# Fitting an antibody to a Trm112 family protein

An aspartate near the end of an alanine-rich helix is the landmark of this site on a Trm112 family protein from Chromatiales. The binder was an antibody Fv, numbered sequentially along each chain. All structures were computed, as was every judgment that binding rose, fell or held steady; nothing was measured.

Target, possibly a single domain: MIDRKLVEILRCPVTRQAVTVAPKDRLRELNAAIDAGELCHPDGRKVEAPLETALVTSDGSRIYPVRDGIPIMLADEAIVAAPETAQDA

Starting binder: VH: EVQLVESGGGLVQPGGSLRLSCAASGFTVSDRIIHWVRQAPGKGLEWVASINAYRGSTYYADSVKGRFTISADTSKNTAYLQMNSLRAEDTAVYYCARHRDPTLGDLSVGFAYWGQGTLVTVSS VL: DIQMTQSPSSLSASVGDRVTITCRASQDISNKLAWYQQKPGKAPKLLIYSASTLQSGVPSRFSGSRSGTDFTLTISSLQPEDFATYYCQQTYSPYYSVTFGQGTKVEIK

In silico complex, binder last:
């Protein structure tokens, strides 16, 4: 769905890392954790909707949703395992 | 630090009821799945029930369906196992357990946190 | 329903021995397998998850491996504190409906 050439030029808005499309097994794990209430955004809001697809930073530290083929490359829409404080950001 | 503490075990007659508690600290019970696992004397581990307090979903082993009810009270940060119609084969140490903390690099599950267990004896 | 067949049910070994315990899953579970150690009167302790990843604080003499649906826990040089019962657990069903092996008791010879 998302253009591979677009993914090659996308960068994390926080760390400037390159991103890749999450593999299907990885996406399944992410969606199971979302259903369990274990993933959130940096401000602590739980991720409520399952991911259609996702972009993962090269170090794996941040994940960004893709919705209707549009990558949501916004710092506050990142998916994380624990809330971030202002000092952490 | 994450801790789980079971309570409510004891001696009960067949057909009786008990409610077990799993008091959690170091995390909020609606943020993680809580499991009950039991172990009969001299036997292996048997999963009993799980609760997703975030979604309100509950899951049971066939051996306890219809007799046991798992619940959570987020205001007390505690999960419960209501055990009704108890049988001799329900005699066991009951543990509550929780998965390891996820990281984005590793969402693998494994029960990293266990309580010390509470003994339930079903005997006349 | 995924069944885990663990073998042997017990073994006797000496300090310093290499010990191998196996689990077989009734279907493909990918690498979604955990190993636990349990000493008498204590709760189980997580040793390994994802078939081969060592839990923090677990000695490096413990290792895990996978070949298809066969999983192996190895203790490279058995220590006195390793006499315990070991359990495998499938974790393929995310968060629910977990299944344990029957256990392997490791005794001192």
């Amino acid at each position: 769905m998302i253009d591979r050439k677009l993914v090659e030029i996308l960068r994390c808005p926080v760390t400037r890392q390159a991103v890749t499309v999450a593999p299907k097994d990885r996406l399944r794990e992410l969606n199971a954790a979302i259903d369990a209430g274990e993933l959130c955004h940096p401000d602590g809001r739980k991720v409520e909707a399952p991911l259609e697809t996702a972009l993962v930073t090269s170090d794996g530290s941040r994940i960004y949703p893709v919705r209707d083929g549009i990558p949501i490359m916004l710092a506050d829409e990142a998916i994380v395992a624990a809330p971030e404080t202002a000092q952490d950001a | 630090e994450v801790q789980l503490v079971e309570s409510g075990g004891g001696l009960v007659q067949p057909g009786g009821s008990l409610r077990l508690s799993c008091a959690a600290s170091g995390f909020t019970v609606s943020d993680r799945i809580i499991h009950w696992v039991r172990q009969a004397p001299g036997k292996g581990l048997e999963w009993v029930a799980s609760i997703n307090a975030y979604r309100g979903s509950t899951y049971y082993a066939d051996s306890v369906k219809g007799r046991f009810t798992i619940s959570a009270d987020t205001s007390k940060n505690t999960a419960y196992l209501q055990m009704n119609s108890l049988r001799a084969e329900d005699t066991a140490v009951y543990y509550c357990a929780r998965h390891r903390d996820p990281t984005l690099g590793d969402l693998s599950v494994g029960f990293a946190y266990w309580g010390q267990g509470t003994l339930v004896t079903v005997s006349s | 329903d995924i069944q885990m067949t663990q073998s042997p049910s017990s073994l006797s070994a000496s300090v310093g021995d290499r010990v191998t315990i196996t689990c077989r899953a009734s279907q493909d579970i990918s690498n979604k397998l955990a190993w636990y150690q349990q000493k008498p009167g204590k709760a189980p302790k997580l040793l390994i998850y994802s078939a081969s990843t060592l839990q923090s604080g677990v000695p490096s003499r413990f290792s895990g491996s996978r070949s298809g649906t066969d999983f192996t826990l190895t203790i490279s040089s058995l220590q006195p504190e390793d006499f315990a019962t070991y359990y495998c657990q499938q974790t393929y069903s995310p968060y629910y409906s977990v299944t344990f092996g029957q256990g392997t008791k490791v005794e001192i010879k």

That aspartate, target D35, began in contact with heavy N52 and R55 of CDR-H2. CDR-H3 lay against the same helix and a nearby strand, while the light chain reached target E29 and the helix's alanines. Each variant was compared with the working design, the best found up to that point.

## Heavy Y54D and heavy L107F

Heavy Y54, in CDR-H2, rested against target G37 and K46, and heavy L107, in CDR-H3, against target E29 and L30. Predicted binding with Y54D and L107F was lower than for the working design. The phenylalanine added target A33 and L39, but the aspartate lost G37, and heavy R55 lost its packing against D35. Weakening CDR-H2 may have outweighed the extra hydrophobic contact.

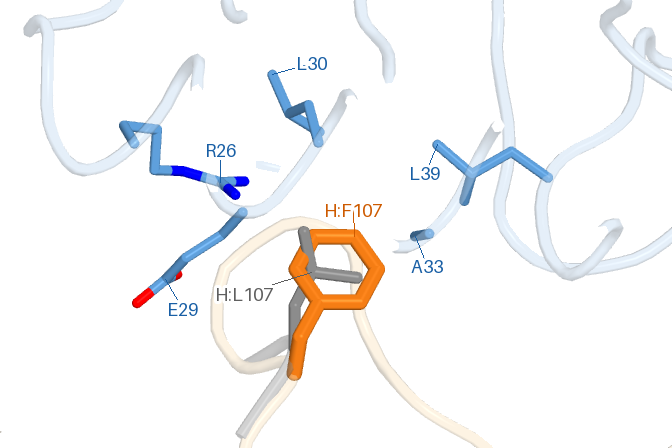
Heavy L107F near target E29, L30, A33 and L39, with the old side chain gray, the new one orange and target residues blue. Dashes in these pictures mark polar contacts in a single prediction; a bond that most other predictions lack is treated as absent in the text.

## Heavy Y54E and heavy R55G

Beside heavy Y54, R55 formed a salt bridge with target D35 and hydrogen bonds to the backbones of D35 and E48. Introducing Y54E and R55G produced a large loss in predicted binding. The complex could not be modelled reliably. Removing a positive charge and adding a negative one probably suited this acidic patch poorly.

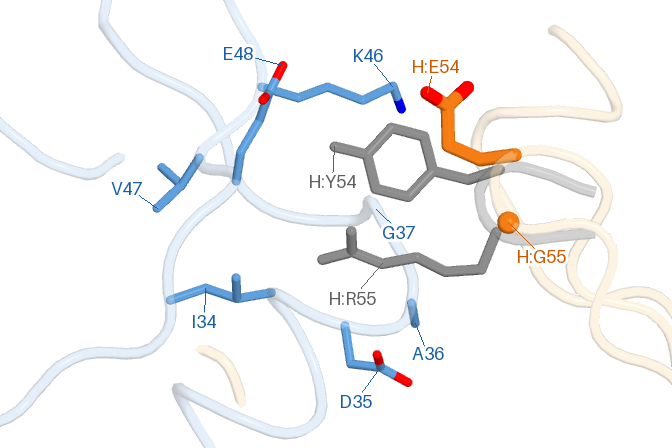
Heavy Y54E and R55G laid onto the earlier pose, near target D35, K46 and E48.

## Light Y95W and light Y96R

In CDR-L3, light Y95 covered target A32, A33 and A36 and hydrogen-bonded to E38, while light Y96 only grazed D35. Carrying Y95W and Y96R, the binder was severely impaired in predicted binding. Its placement was uncertain, though tryptophan may have fitted poorly where tyrosine supplied both a ring and a hydroxyl.

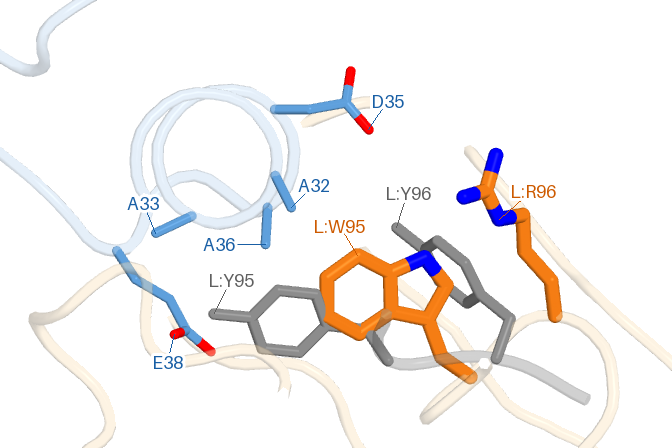
Light Y95W and Y96R laid onto the earlier pose, near target A32, A33, D35, A36 and E38.

## Heavy N52Y and heavy L107F

Heavy N52 hydrogen-bonded to the backbone of target D35, and heavy L107 touched target E29 and L30. Computed affinity after N52Y and L107F turned out far lower. No dependable pose emerged. Since F107 had been accommodated before, suspicion fell on the bulky tyrosine so near the target backbone.

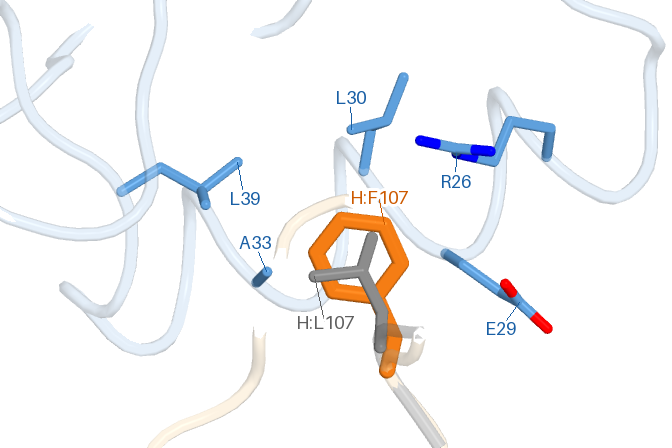
Heavy L107F with target R26, E29, L30, A33 and L39.

## Heavy Y54R and light K32R

Heavy Y54 lay against target G37 and K46, and light K32, in CDR-L1, formed a salt bridge with target E29. Taken together, Y54R and K32R appeared neutral for predicted binding and were not kept. Light R32 preserved the bridge. Heavy R54 paired with target E48 and hydrogen-bonded to the I34 and D35 backbones. Like charges drawing together elsewhere, heavy R32 with target K46 and heavy D101 with target E38, may have offset these gains.

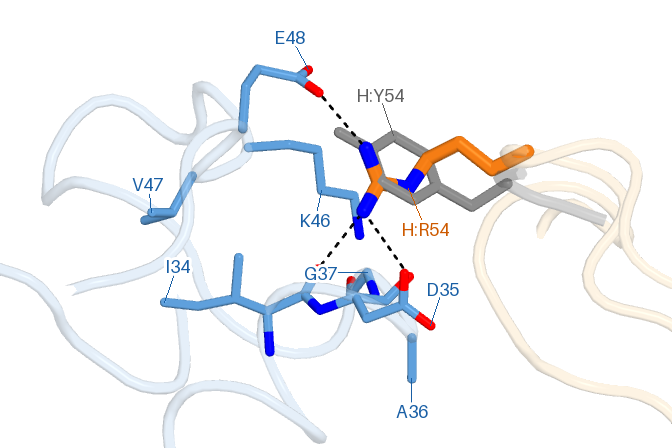
Heavy Y54R with target I34, D35, G37, K46 and E48.

## Heavy N52W and heavy L107Q

These mutations replaced heavy N52, bonded to the target D35 backbone, and heavy L107, which touched target E29 and L30. The prediction classed the pair as strongly affinity-reducing. No trustworthy arrangement was found. Crowding at position 52 and a polar amide beside target L30 were both plausible causes.

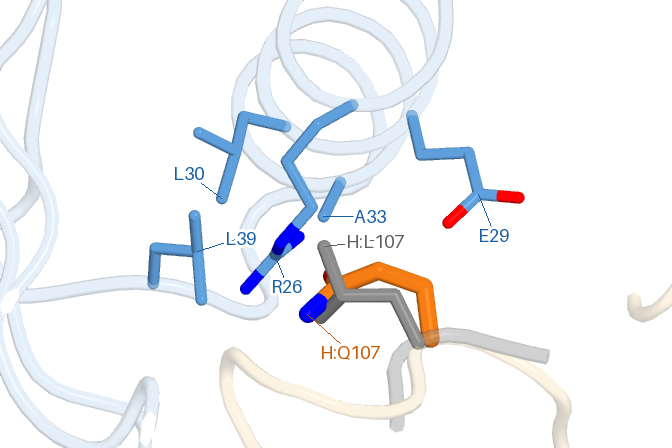
Heavy L107Q with target E29, L30, A33 and L39.

## Heavy Y54R and heavy L104I

Heavy Y54 met target G37 and K46. Heavy L104, in CDR-H3, nestled against target S61, R62, I63 and V80, its backbone hydrogen-bonded to R26. With Y54R and L104I, predicted binding seemed level with the working design, which stayed in place. Arginine again bridged to target E48. Isoleucine kept the backbone bond and traded R62 for I79, suggesting that this patch accepted either branched hydrophobic shape.

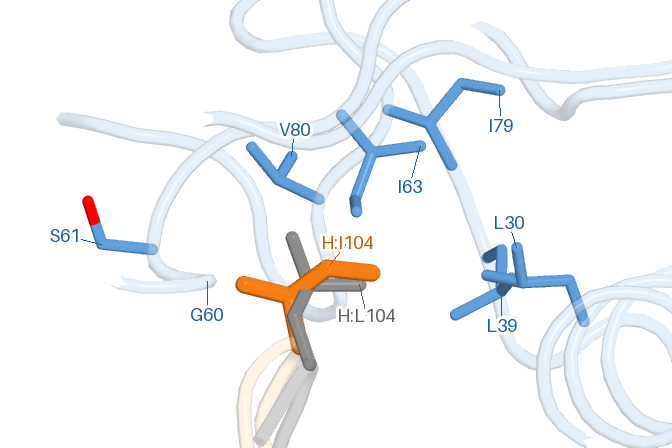
Heavy L104I with target S61, I63, I79 and V80.

## Heavy D101P and heavy G105K

In CDR-H3, heavy D101 had no lasting target contact, and heavy G105 brushed target R26 and G60. Introducing D101P and G105K produced a gain in predicted binding, and this became the working design. The new residues made only glancing contacts, proline with target E84 and lysine with R26, D59 and G60. However, heavy R32 and R98 gained salt bridges with E84. A more positive loop probably suited the acidic surroundings.

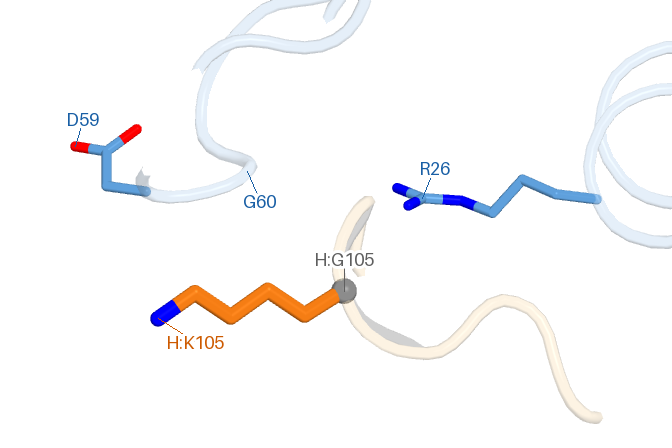
Heavy G105K with target R26, D59 and G60.

## Heavy R55K and heavy L107R

Heavy R55 now bonded to the backbones of target I34, D35 and E48 besides pairing with D35, and heavy L107 still touched E29 and L30. With R55K and L107R, the binder was greatly impaired in computed binding. Lysine merely leaned against D35. R107 left L30 and bridged to target E38, which lost its bridge to heavy R32. Charge alone apparently could not replace arginine's branched hydrogen-bonding group at position 55, though R107 may have shared the blame.

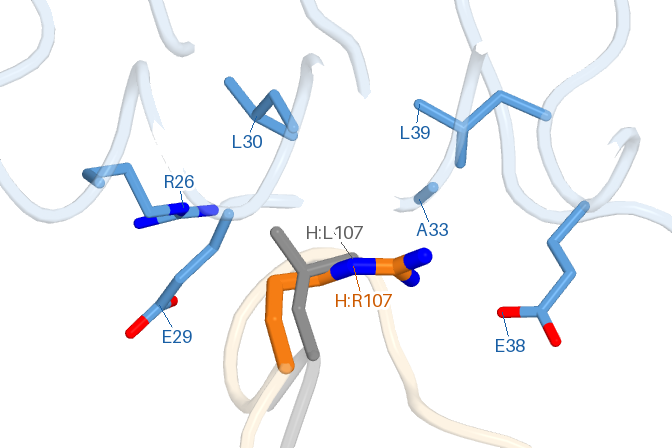
Heavy L107R with target E29, L30, E38 and L39.

## Heavy S108L and light S93R

Neither heavy S108, in CDR-H3, nor light S93, in CDR-L3, touched the target consistently. Predicted affinity after S108L and S93R turned out higher, and both were carried forward. Leucine settled against target A32, A36 and E38, while light R93 found no stable partner. Covering the small, nonpolar alanines was the likelier source of the gain, although light Y95 gave up its contact with A33.

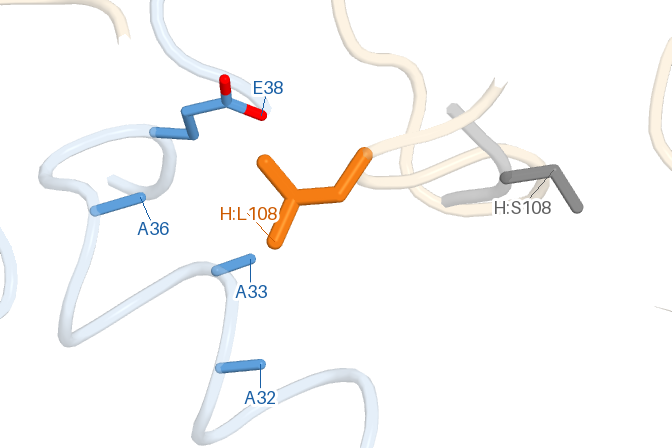
Heavy S108L, with the old binder laid onto the new pose, near target A32, A33, A36 and E38.

## Heavy I33M and heavy P101S

Heavy I33, in CDR-H1, rested against target A36, and heavy P101 skimmed target E84. Together, I33M and P101S appeared to favor binding in the prediction, and both entered the working design. Methionine kept the A36 contact, serine made no regular contact, and heavy R98 lost its bridge to E84. The contacts did not explain the improvement.

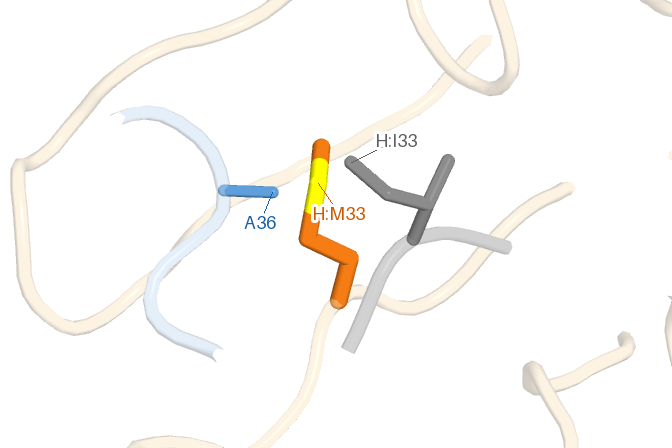
Heavy I33M with target A36.

## Heavy N52V and heavy L108N

Heavy N52 held the target D35 backbone. Heavy L108 now covered target A32, A33, A36 and E38, with a backbone hydrogen bond to E38. The pair N52V and L108N was predicted to reduce affinity sharply. Valine touched A36 but lost the hydrogen bond, and asparagine left the alanines, only grazing E29. Each position had seemingly received the chemistry that the other needed.

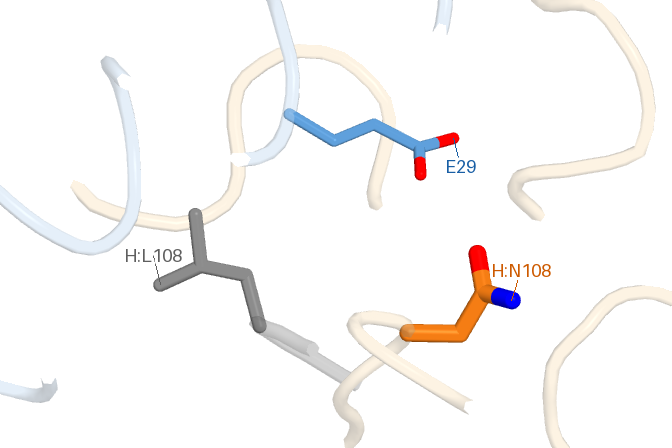
Heavy L108N, with the old binder laid onto the new pose, near target E29.

## Heavy Y54F and heavy L104P

Heavy Y54 now touched target K46 and hydrogen-bonded to E48, while heavy L104 contacted target S61, I63, V80 and A81. Modelled binding with Y54F and L104P seemed weaker than for the working design. Phenylalanine lay against G37, K46 and E48 but lacked the hydroxyl to bond. Proline kept the backbone bond to R26 yet fell short of V80 and A81. Either loss could have been responsible.

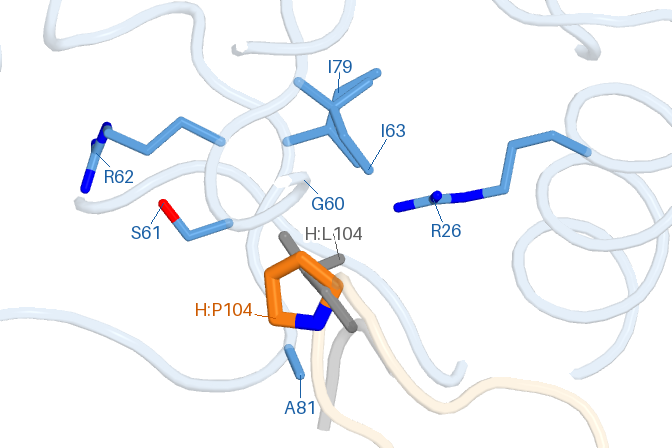
Heavy L104P with target R26, S61, I63 and A81.

## Heavy D31R and light Y92W

Heavy D31, in CDR-H1, made a backbone hydrogen bond with target K46, and light Y92, in CDR-L3, leaned against target R28. Introducing D31R and Y92W produced a steep loss in computed binding. The binder could not be placed with confidence. Repulsion between arginine and K46 was plausible, but the larger tryptophan could also have interfered.

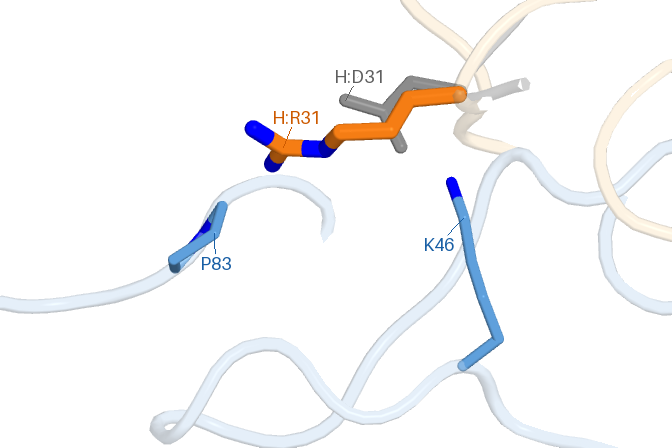
Heavy D31R laid onto the earlier pose, near target K46 and P83.

## Heavy Y54E and heavy L108F

Heavy Y54 spanned target K46 and E48, and heavy L108 spanned the helix alanines and E38. Carrying Y54E and L108F, the binder was predicted to be badly impaired. Glutamate still touched K46 but sat close to the like charge of E48. Phenylalanine kept the alanines and lost E38, backbone bond included. Repulsion and a poorer fit probably both contributed.

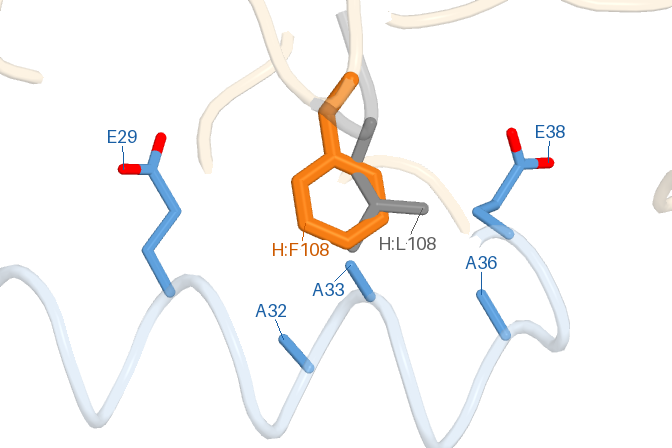
Heavy L108F with target A32, A33, A36 and E38.

## Light K32R and light Y95I

Light K32 paired with target E29. Light Y95 by now hydrogen-bonded to target D35 and lay against D35 and A36. Expected affinity after K32R and Y95I came out far lower. The modelled complex was unreliable. Because K32R had appeared in a neutral variant, losing the tyrosine's ring and hydroxyl was the likelier cause.

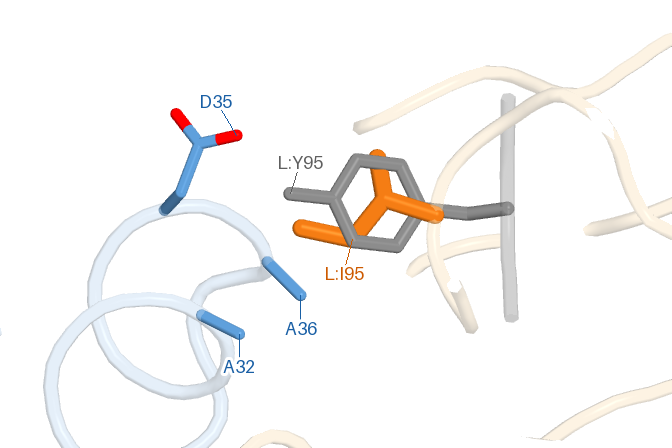
Light Y95I laid onto the earlier pose, near target A32, D35 and A36.

## Heavy M33I and heavy L108T

Heavy M33 and L108 both touched target A36, with the leucine also covering A32, A33 and E38. Together, M33I and L108T appeared to disfavor predicted binding strongly. No convincing pose resulted. Isoleucine had served at position 33 in earlier designs, so the short, polar threonine was more suspect, although serine had once been tolerated at 108.

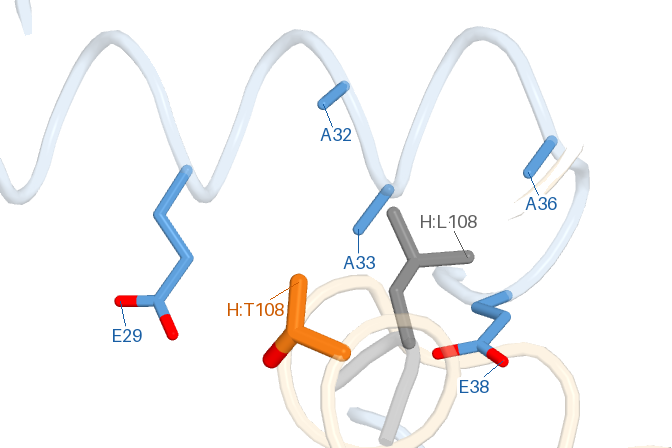
Heavy L108T laid onto the earlier pose, near target A32, A33, A36 and E38.

## What this target wants from a binder

The best design carried heavy I33M, D101S, G105K and S108L, with light S93R. It had a confidently modelled interface and far better predicted binding than the start.

Final binder: VH: EVQLVESGGGLVQPGGSLRLSCAASGFTVSDRMIHWVRQAPGKGLEWVASINAYRGSTYYADSVKGRFTISADTSKNTAYLQMNSLRAEDTAVYYCARHRSPTLKDLLVGFAYWGQGTLVTVSS VL: DIQMTQSPSSLSASVGDRVTITCRASQDISNKLAWYQQKPGKAPKLLIYSASTLQSGVPSRFSGSRSGTDFTLTISSLQPEDFATYYCQQTYRPYYSVTFGQGTKVEIK

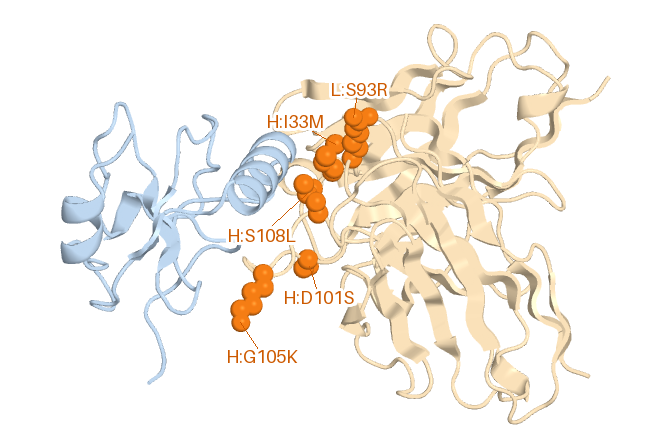
The final complex, with the target pale blue, the binder pale orange and side chains that differ from the start as orange spheres.

Mutations always came in pairs, so preferences at single positions remained inferences. Around target D35, the predictions favored hydrogen-bond donors: a compact asparagine at heavy 52, arginine at heavy 55 and tyrosine at light 95. Heavy 54 suited tyrosine or arginine, both able to bond to target E48, and light 32 suited a positive charge facing target E29.

Nonpolar surfaces favored aliphatic side chains: leucine at heavy 108 over target A32, A33 and A36, leucine at heavy 107 against the same helix, and leucine or isoleucine at heavy 104 beside target I63 and V80. Methionine at heavy 33 and a less acidic CDR-H3 accompanied predicted gains.

The predictions argued against acids at heavy 54, arginine at heavy 31 near target K46, bulky or nonpolar replacements at heavy 52, polar residues at heavy 107, and exchanging heavy R55, heavy L108 or light Y95 for any of the alternatives tried.